# Mutating a nanobody against a LEA-2 domain protein

The target was the late embryogenesis abundant protein LEA-2 subgroup domain-containing protein from Marinifilaceae.

Target sequence: MKKTLFILFAMVVGFTSCDKVNDLKTKDFYDIELSKNTLVTVNTVESASLKIAETYPFSETINLGFADIEEIKDYLNKLEAVDVTSVNCKITNLTSGEIESLTISVPDLNFDFDIPTVSLNQSLFVNFSTEQLDAIANTLLLNKNLEILITGTVTEQPVSFNIEITALVDVEVEVL

Starting nanobody (numbered sequentially, not by an antibody scheme): EVQLVESGGGLVQAGGSLRLSCVASGIKIGYYLLAWYRQPPGNERDWVATIDRDFIKYADSVKGRFTVSRDNAKNTLYLQMNSLEPEDTATYYCWDDANKIWGQGTLVTVSS

In silico complex, binder last:
Amino acid sequence: MKKTLFILFAMVVGFTSCDKVNDLKTKDFYDIELSKNTLVTVNTVESASLKIAETYPFSETINLGFADIEEIKDYLNKLEAVDVTSVNCKITNLTSGEIESLTISVPDLNFDFDIPTVSLNQSLFVNFSTEQLDAIANTLLLNKNLEILITGTVTEQPVSFNIEITALVDVEVEVL
Amino acid sequence: EVQLVESGGGLVQAGGSLRLSCVASGIKIGYYLLAWYRQPPGNERDWVATIDRDFIKYADSVKGRFTVSRDNAKNTLYLQMNSLEPEDTATYYCWDDANKIWGQGTLVTVSS
């Protein structure tokens, strides 16, 4: 859901709705990026003498939150609404092999998404439903934080790579 | 905060069986890659087994003798150890791979 309401300059046009006073008490921030880049290292070996043909699991927990967002840090206790427009991930710096599978999970909300094709060096869409994005938005509104679990498999070890999760959000805050 | 608490260690005779438990808090265990490790006296920590959803893998030294399982309702990971040998003597640790958290460990002593 997109918010197209602009109250940049205190909407002084006389045909505004009966919510005019409420609109003047709030401020909207658009296209805020909540992102976290983490290094994943996979080095779970039974023995160096074993085979190379098997896949190796990895997992990482990350947290997305508003604490470091300069535009809204002074309004954190005044958040009125959060709308999540997209969630994406990007994988860079893979040292060898391939990432065979990748799943982005929100365990506290009991859902996940399997990335269908894992490509390097480009933004991959995490295709959560509208209902799932709304649950994420509510979590961000109430807790100011979202815990995300990243899991998957690689074809070789040891390997490392960076993964960045980005949630693009629109935020409404109370200014008075 | 994630915490892992192991229990069920003790003294057992060779050929015997023992079941270890790892109770988790702060995570929903069914989503997380979890593992058992063990540290024999005076030695480094060795990998024993991993569970990630339906994926389970064992170290060659324990295959066919040890079984990993979990109970999501109790938020508990288990290690069933059968046909124990003196070489299985170690402190056993539960590992949460996503959060990089170790449990405190539980000592297993297998007497000959």

All structures and effects on binding described here came from computation, and none was measured.

## Candidate 1: Tyr31→Val

Tyr31→Val, in the binder's CDR1 loop, was computed to be strongly unfavorable. The tyrosine had rested against target Ser105, Pro107 and Asn110, and with valine the nanobody could not be placed reliably on the target. A short, branched side chain probably could not cover the surface spanned by the aromatic ring. The starting sequence remained the working design.

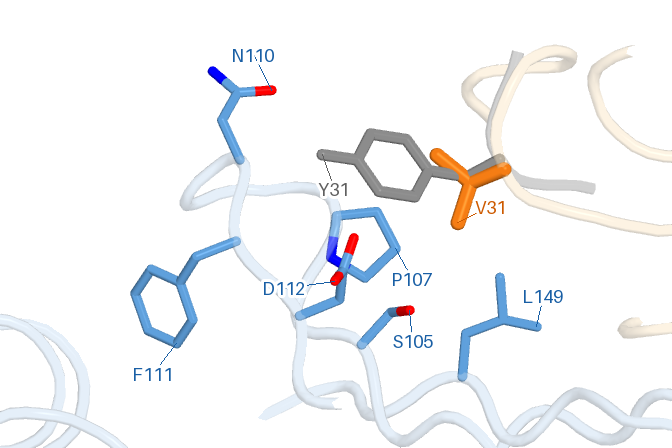
Tyr31→Val overlaid on the earlier pose near target Ser105, Pro107 and Asn110, with the old side chain gray, the new one orange and target residues blue. The close-ups each come from a single predicted structure, whose polar contacts are dashed; the text follows the consensus of the predictions, so the two can differ.

## Candidate 2: Lys28→Glu

The CDR1 charge reversal Lys28→Glu was computed to be highly unfavorable and was dropped. Lysine had touched target Pro107 and hydrogen-bonded to its backbone, whereas the mutant had no dependable binding mode. Glutamate cannot donate a hydrogen bond to a backbone carbonyl, and it may also have been repelled by nearby target Asp108.

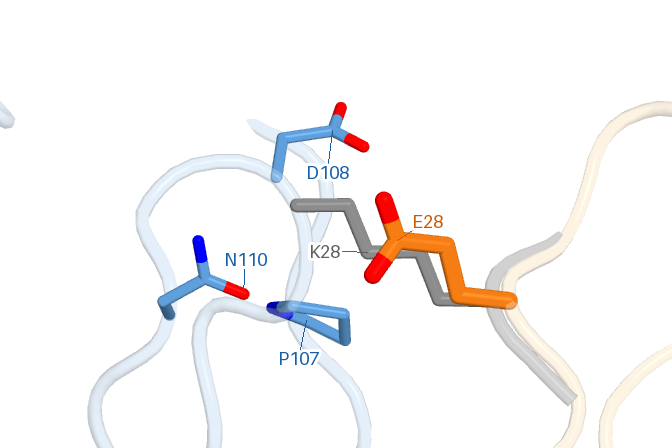
Lys28→Glu overlaid on the earlier pose, beside target Pro107, Asp108 and Asn110.

## Candidate 3: Ala98→Phe

In CDR3, Ala98→Phe had a large unfavorable computed effect. Alanine had lain against Ser59 and Glu60 on a target strand, while its backbone hydrogen-bonded to Ser59 and to the backbone of Thr61. No convincing complex emerged with phenylalanine. Backbone hydrogen bonds require a close approach, which the bulky ring plausibly prevented. Alanine stayed.

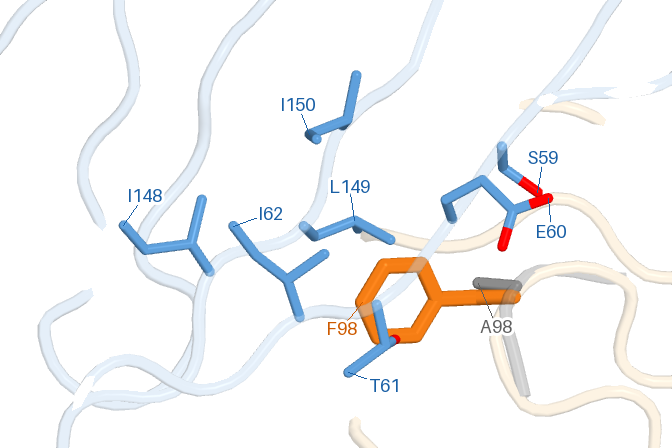
Ala98→Phe superimposed on the earlier pose, with target Ser59, Glu60, Thr61 and Leu149.

## Candidate 4: Tyr31→Asn

Relative to the working design, Tyr31→Asn was computed to be markedly unfavorable. The ring's contacts with target Ser105, Pro107 and Asn110 gave way to an uncertain placement of the whole binder, and the mutation was discarded. Since a small polar residue fared as poorly as a small nonpolar one, tyrosine's broad surface seemed the likely missing feature.

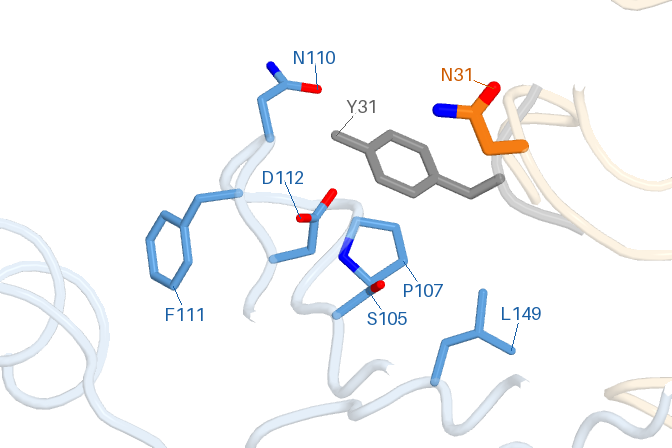
Tyr31→Asn set on the earlier pose, near target Ser105, Pro107 and Asn110.

## Candidate 5: Tyr32→Arg

The CDR1 mutation Tyr32→Arg was computed to be unfavorable and was not kept. Tyrosine had contacted target Pro107 and Leu149 and formed a hydrogen bond with Glu147. Arginine could in principle have paired with that glutamate, but the modelled complex was too uncertain to assign contacts. Its flexible, charged side chain may have been a poor substitute for a ring against two nonpolar residues.

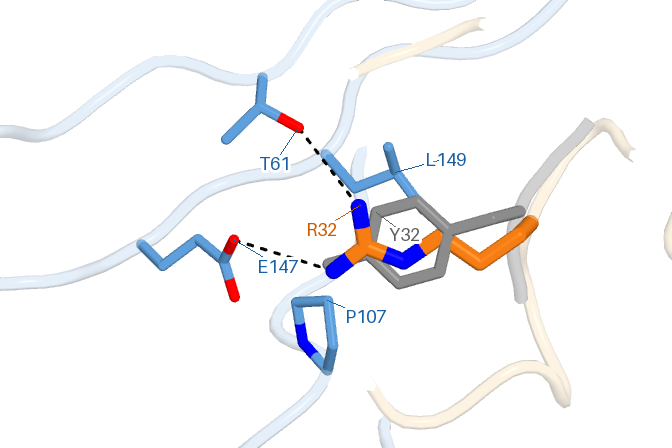
Tyr32→Arg with target Thr61, Pro107, Glu147 and Leu149.

## Candidate 6: Ala98→Glu

A strongly unfavorable result was computed for Ala98→Glu, leaving the working design unchanged. Where alanine had fitted closely along target Ser59, Glu60 and Thr61, glutamate yielded no trustworthy arrangement. Extra size was again a plausible cause, perhaps compounded by placing a negative charge near target Glu60.

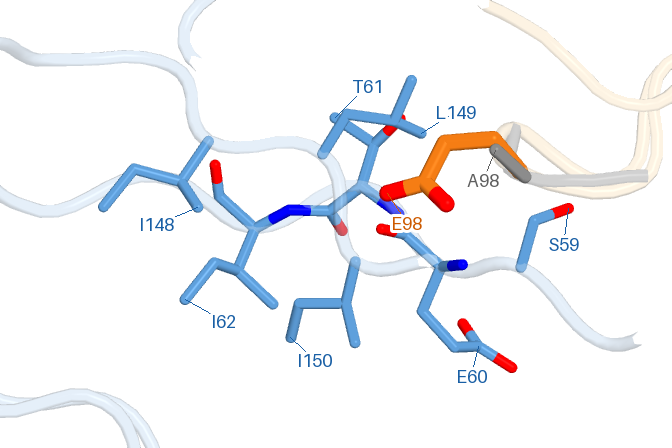
Ala98→Glu overlaid on the earlier pose, alongside target Ser59, Glu60 and Thr61.

## Candidate 7: Ala98→Pro

Ala98→Pro was computed to be very unfavorable and was set aside. Alanine's backbone had hydrogen-bonded to target Ser59 and Thr61, but the proline variant found no well-defined position. Proline lacks an amide hydrogen and restricts backbone geometry, so even this compact residue probably disrupted the pairing with the target strand.

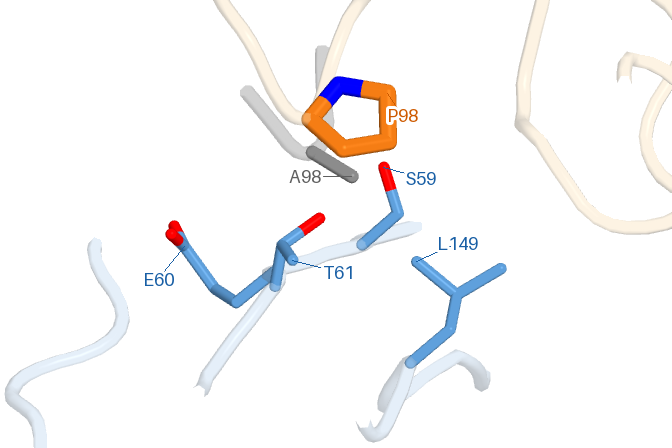
Ala98→Pro with target Ser59, Glu60, Thr61 and Leu149.

## Candidate 8: Phe55→Ile

In CDR2, Phe55→Ile was computed to be favorable, and this candidate became the working design. Phenylalanine had leaned on target Pro57, whereas isoleucine made no persistent contact with the target. The contacts therefore did not explain the gain, although they suggested that this ring was dispensable.

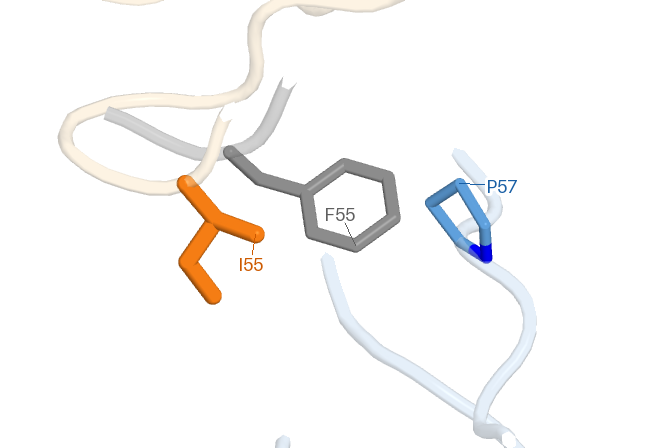
Phe55→Ile shown with target Pro57.

## Candidate 9: Asn99→Arg

Added to the design carrying Ile55, the CDR3 mutation Asn99→Arg was computed to be strongly unfavorable and was rejected. Asparagine had hydrogen-bonded to target Thr61, and with arginine the binder's placement became unreliable. The broad guanidinium group may have been hard to accommodate beside the target strand, though no modelled contact established that.

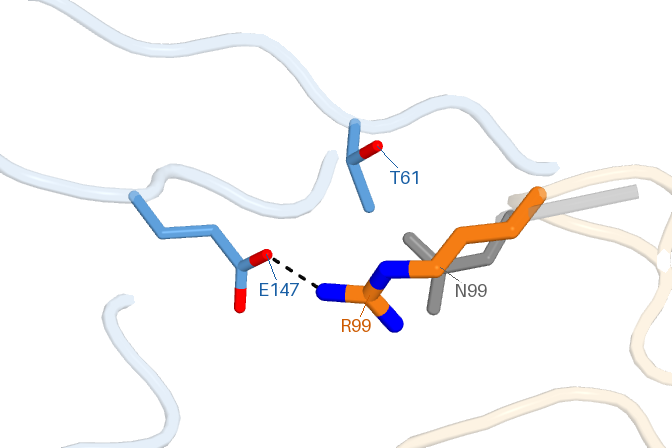
Asn99→Arg near target Thr61 and Glu147.

## Candidate 10: Leu33→Tyr

For Leu33→Tyr in CDR1, the computed effect was sharply unfavorable. Leucine had touched target Pro57 in the working design, while the tyrosine variant gave no credible complex. A longer, rigid ring with a polar tip probably matched this spot less well than leucine's aliphatic shape. Leucine was retained.

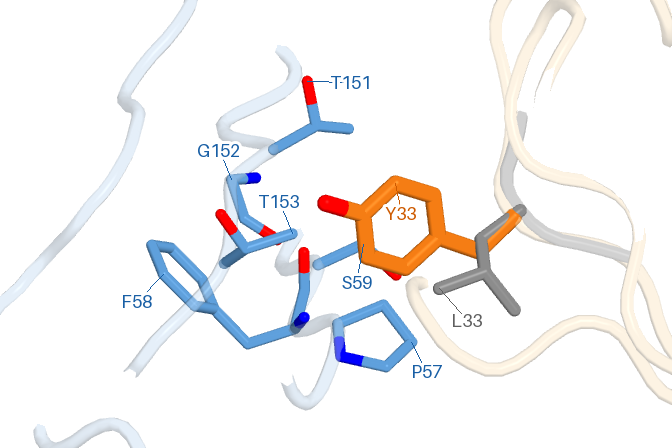
Leu33→Tyr superimposed on the earlier pose, near target Pro57, Phe58, Ser59 and Thr151.

## Candidate 11: Asn99→Lys

Asn99→Lys was computed to be favorable and joined Ile55 in the working design. The hydrogen bond to target Thr61 was exchanged for a salt bridge with target Glu147, which likely accounted for the gain. Positive charge alone was not enough, given the arginine result. Lysine's smaller charged tip may have reached the carboxylate in a way that guanidinium could not.

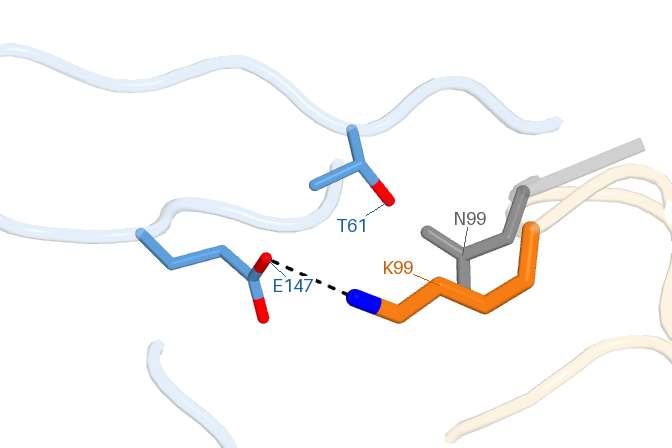
Asn99→Lys near target Thr61 and Glu147.

## Candidate 12: Arg53→Phe

The CDR2 mutation Arg53→Phe was computed to be highly unfavorable and went no further. In the working design, arginine had formed a hydrogen bond with target Thr103 and a salt bridge with target Asp114. A phenyl ring can supply neither, which probably explained why the variant could not be positioned with any certainty.

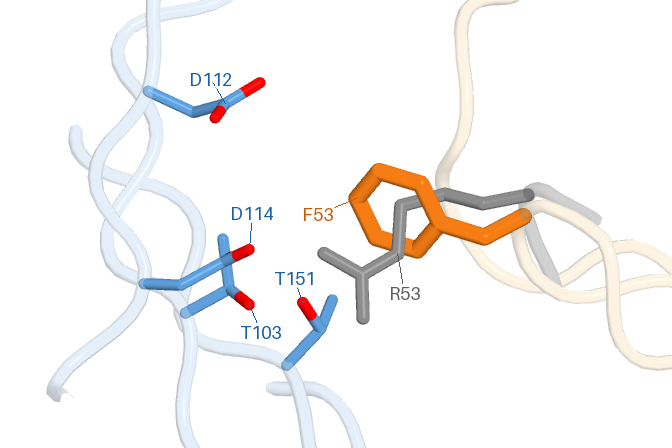
Arg53→Phe set on the earlier pose, with target Thr103, Asp112, Asp114 and Thr151.

## Candidate 13: Asp52→Leu

A strongly favorable effect was computed for Asp52→Leu in CDR2. Aspartate had only grazed target Pro57 and Gly152, whereas leucine settled against Pro57 and Thr151. Elsewhere, binder Leu33 gained contact with target Phe58 and Ser59, while binder Ala98 lost its packing against Ser59.

A carboxylate is costly to shield from water unless it finds a partner. Replacing it with a nonpolar group of similar shape plausibly removed that cost and improved the fit against the proline ring. Leu52 was carried forward with Ile55 and Lys99.

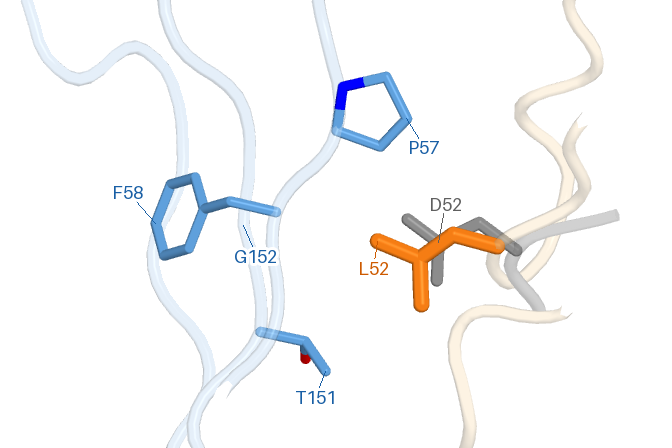
Asp52→Leu with target Pro57, Phe58, Thr151 and Gly152.

## Candidate 14: Tyr31→Val

Tried on the updated working design, Tyr31→Val was computed to be unfavorable. Tyrosine had covered target Ser105, Pro107, Asn110 and Asp112 and hydrogen-bonded to the Asn110 backbone. Valine touched target Leu149 instead, and binder Lys28 lost its hydrogen bond to the backbone of target Pro107.

This time the complex stayed well defined, perhaps because the accumulated mutations supported it elsewhere. Valine still appeared too small to replace the ring, and tyrosine was kept.

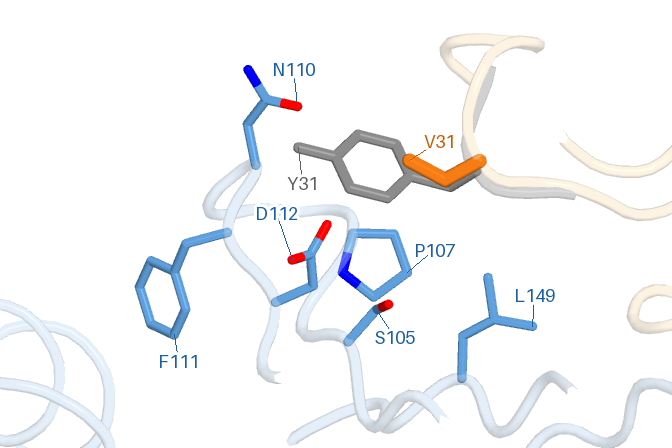
Tyr31→Val with target Ser105, Pro107, Asn110, Asp112 and Leu149.

## Candidate 15: Leu33→Thr

Leu33→Thr was computed to be unfavorable by a wide margin and was not adopted. Leucine had fitted against target Pro57, Phe58 and Ser59, but threonine merely brushed these residues and Thr151. Binder Asp97 gained a hydrogen bond to the backbone of target Ser59, and binder Ala98 regained its packing against that serine, without making up the difference. Together with the tyrosine result, this suggested that position 33 needed a nonpolar side chain of about leucine's size.

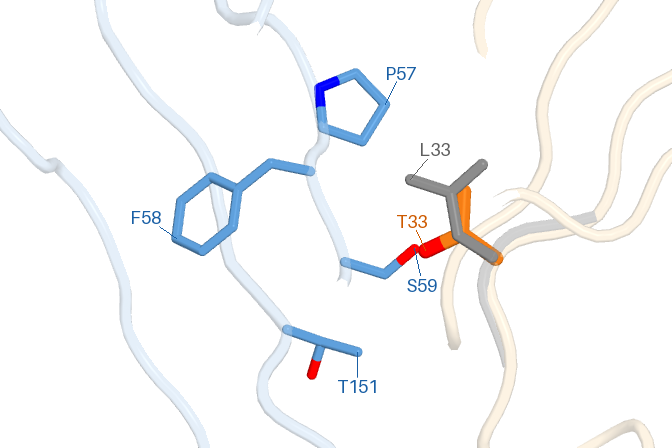
Leu33→Thr beside target Pro57, Phe58, Ser59 and Thr151.

## The final design: Asp52→Leu/Phe55→Ile/Asn99→Lys

The best design overall was candidate 13, carrying Asp52→Leu/Phe55→Ile/Asn99→Lys. Compared with the starting nanobody, this combination was computed to be strongly favorable, and its interface was predicted with confidence.

Final sequence: EVQLVESGGGLVQAGGSLRLSCVASGIKIGYYLLAWYRQPPGNERDWVATILRDIIKYADSVKGRFTVSRDNAKNTLYLQMNSLEPEDTATYYCWDDAKKIWGQGTLVTVSS

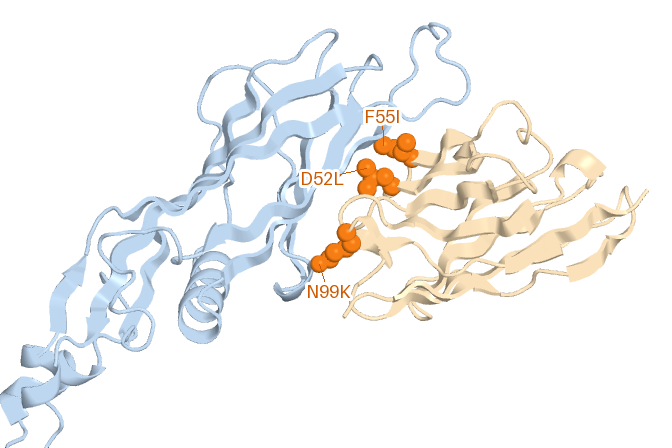
The whole final complex, with the target pale blue, the binder pale orange and the side chains from Asp52→Leu/Phe55→Ile/Asn99→Lys as orange spheres.

## What this target wanted from a binder

The predictions favored well-fitted side chains around two target prolines. Near Pro107, they preferred the aromatic rings of binder Tyr31 and Tyr32, with Lys28 as a hydrogen-bond donor. Near Pro57, they preferred medium-sized aliphatic residues, binder Leu33 and Leu52. At binder position 55, isoleucine was favored over phenylalanine despite making no lasting contact.

Along the target strand bearing Ser59 and Glu60, the predictions favored a small residue with an available backbone amide, binder Ala98. They also favored particular charge pairs: binder Arg53 with target Asp114, and binder Lys99 with target Glu147. Binder Asp97 hydrogen-bonded to target Ser59 and binder Lys100 paired with target Glu60, although neither position was varied.

By these predictions, the binder mutations to avoid were shrinking Tyr31, replacing Tyr32 with arginine, reversing the charge of Lys28, exchanging Arg53 for a nonpolar ring, swapping Leu33 for a larger aromatic or smaller polar residue, and putting bulk or proline at position 98. At position 99, arginine was no substitute for lysine, even though the two carry the same charge.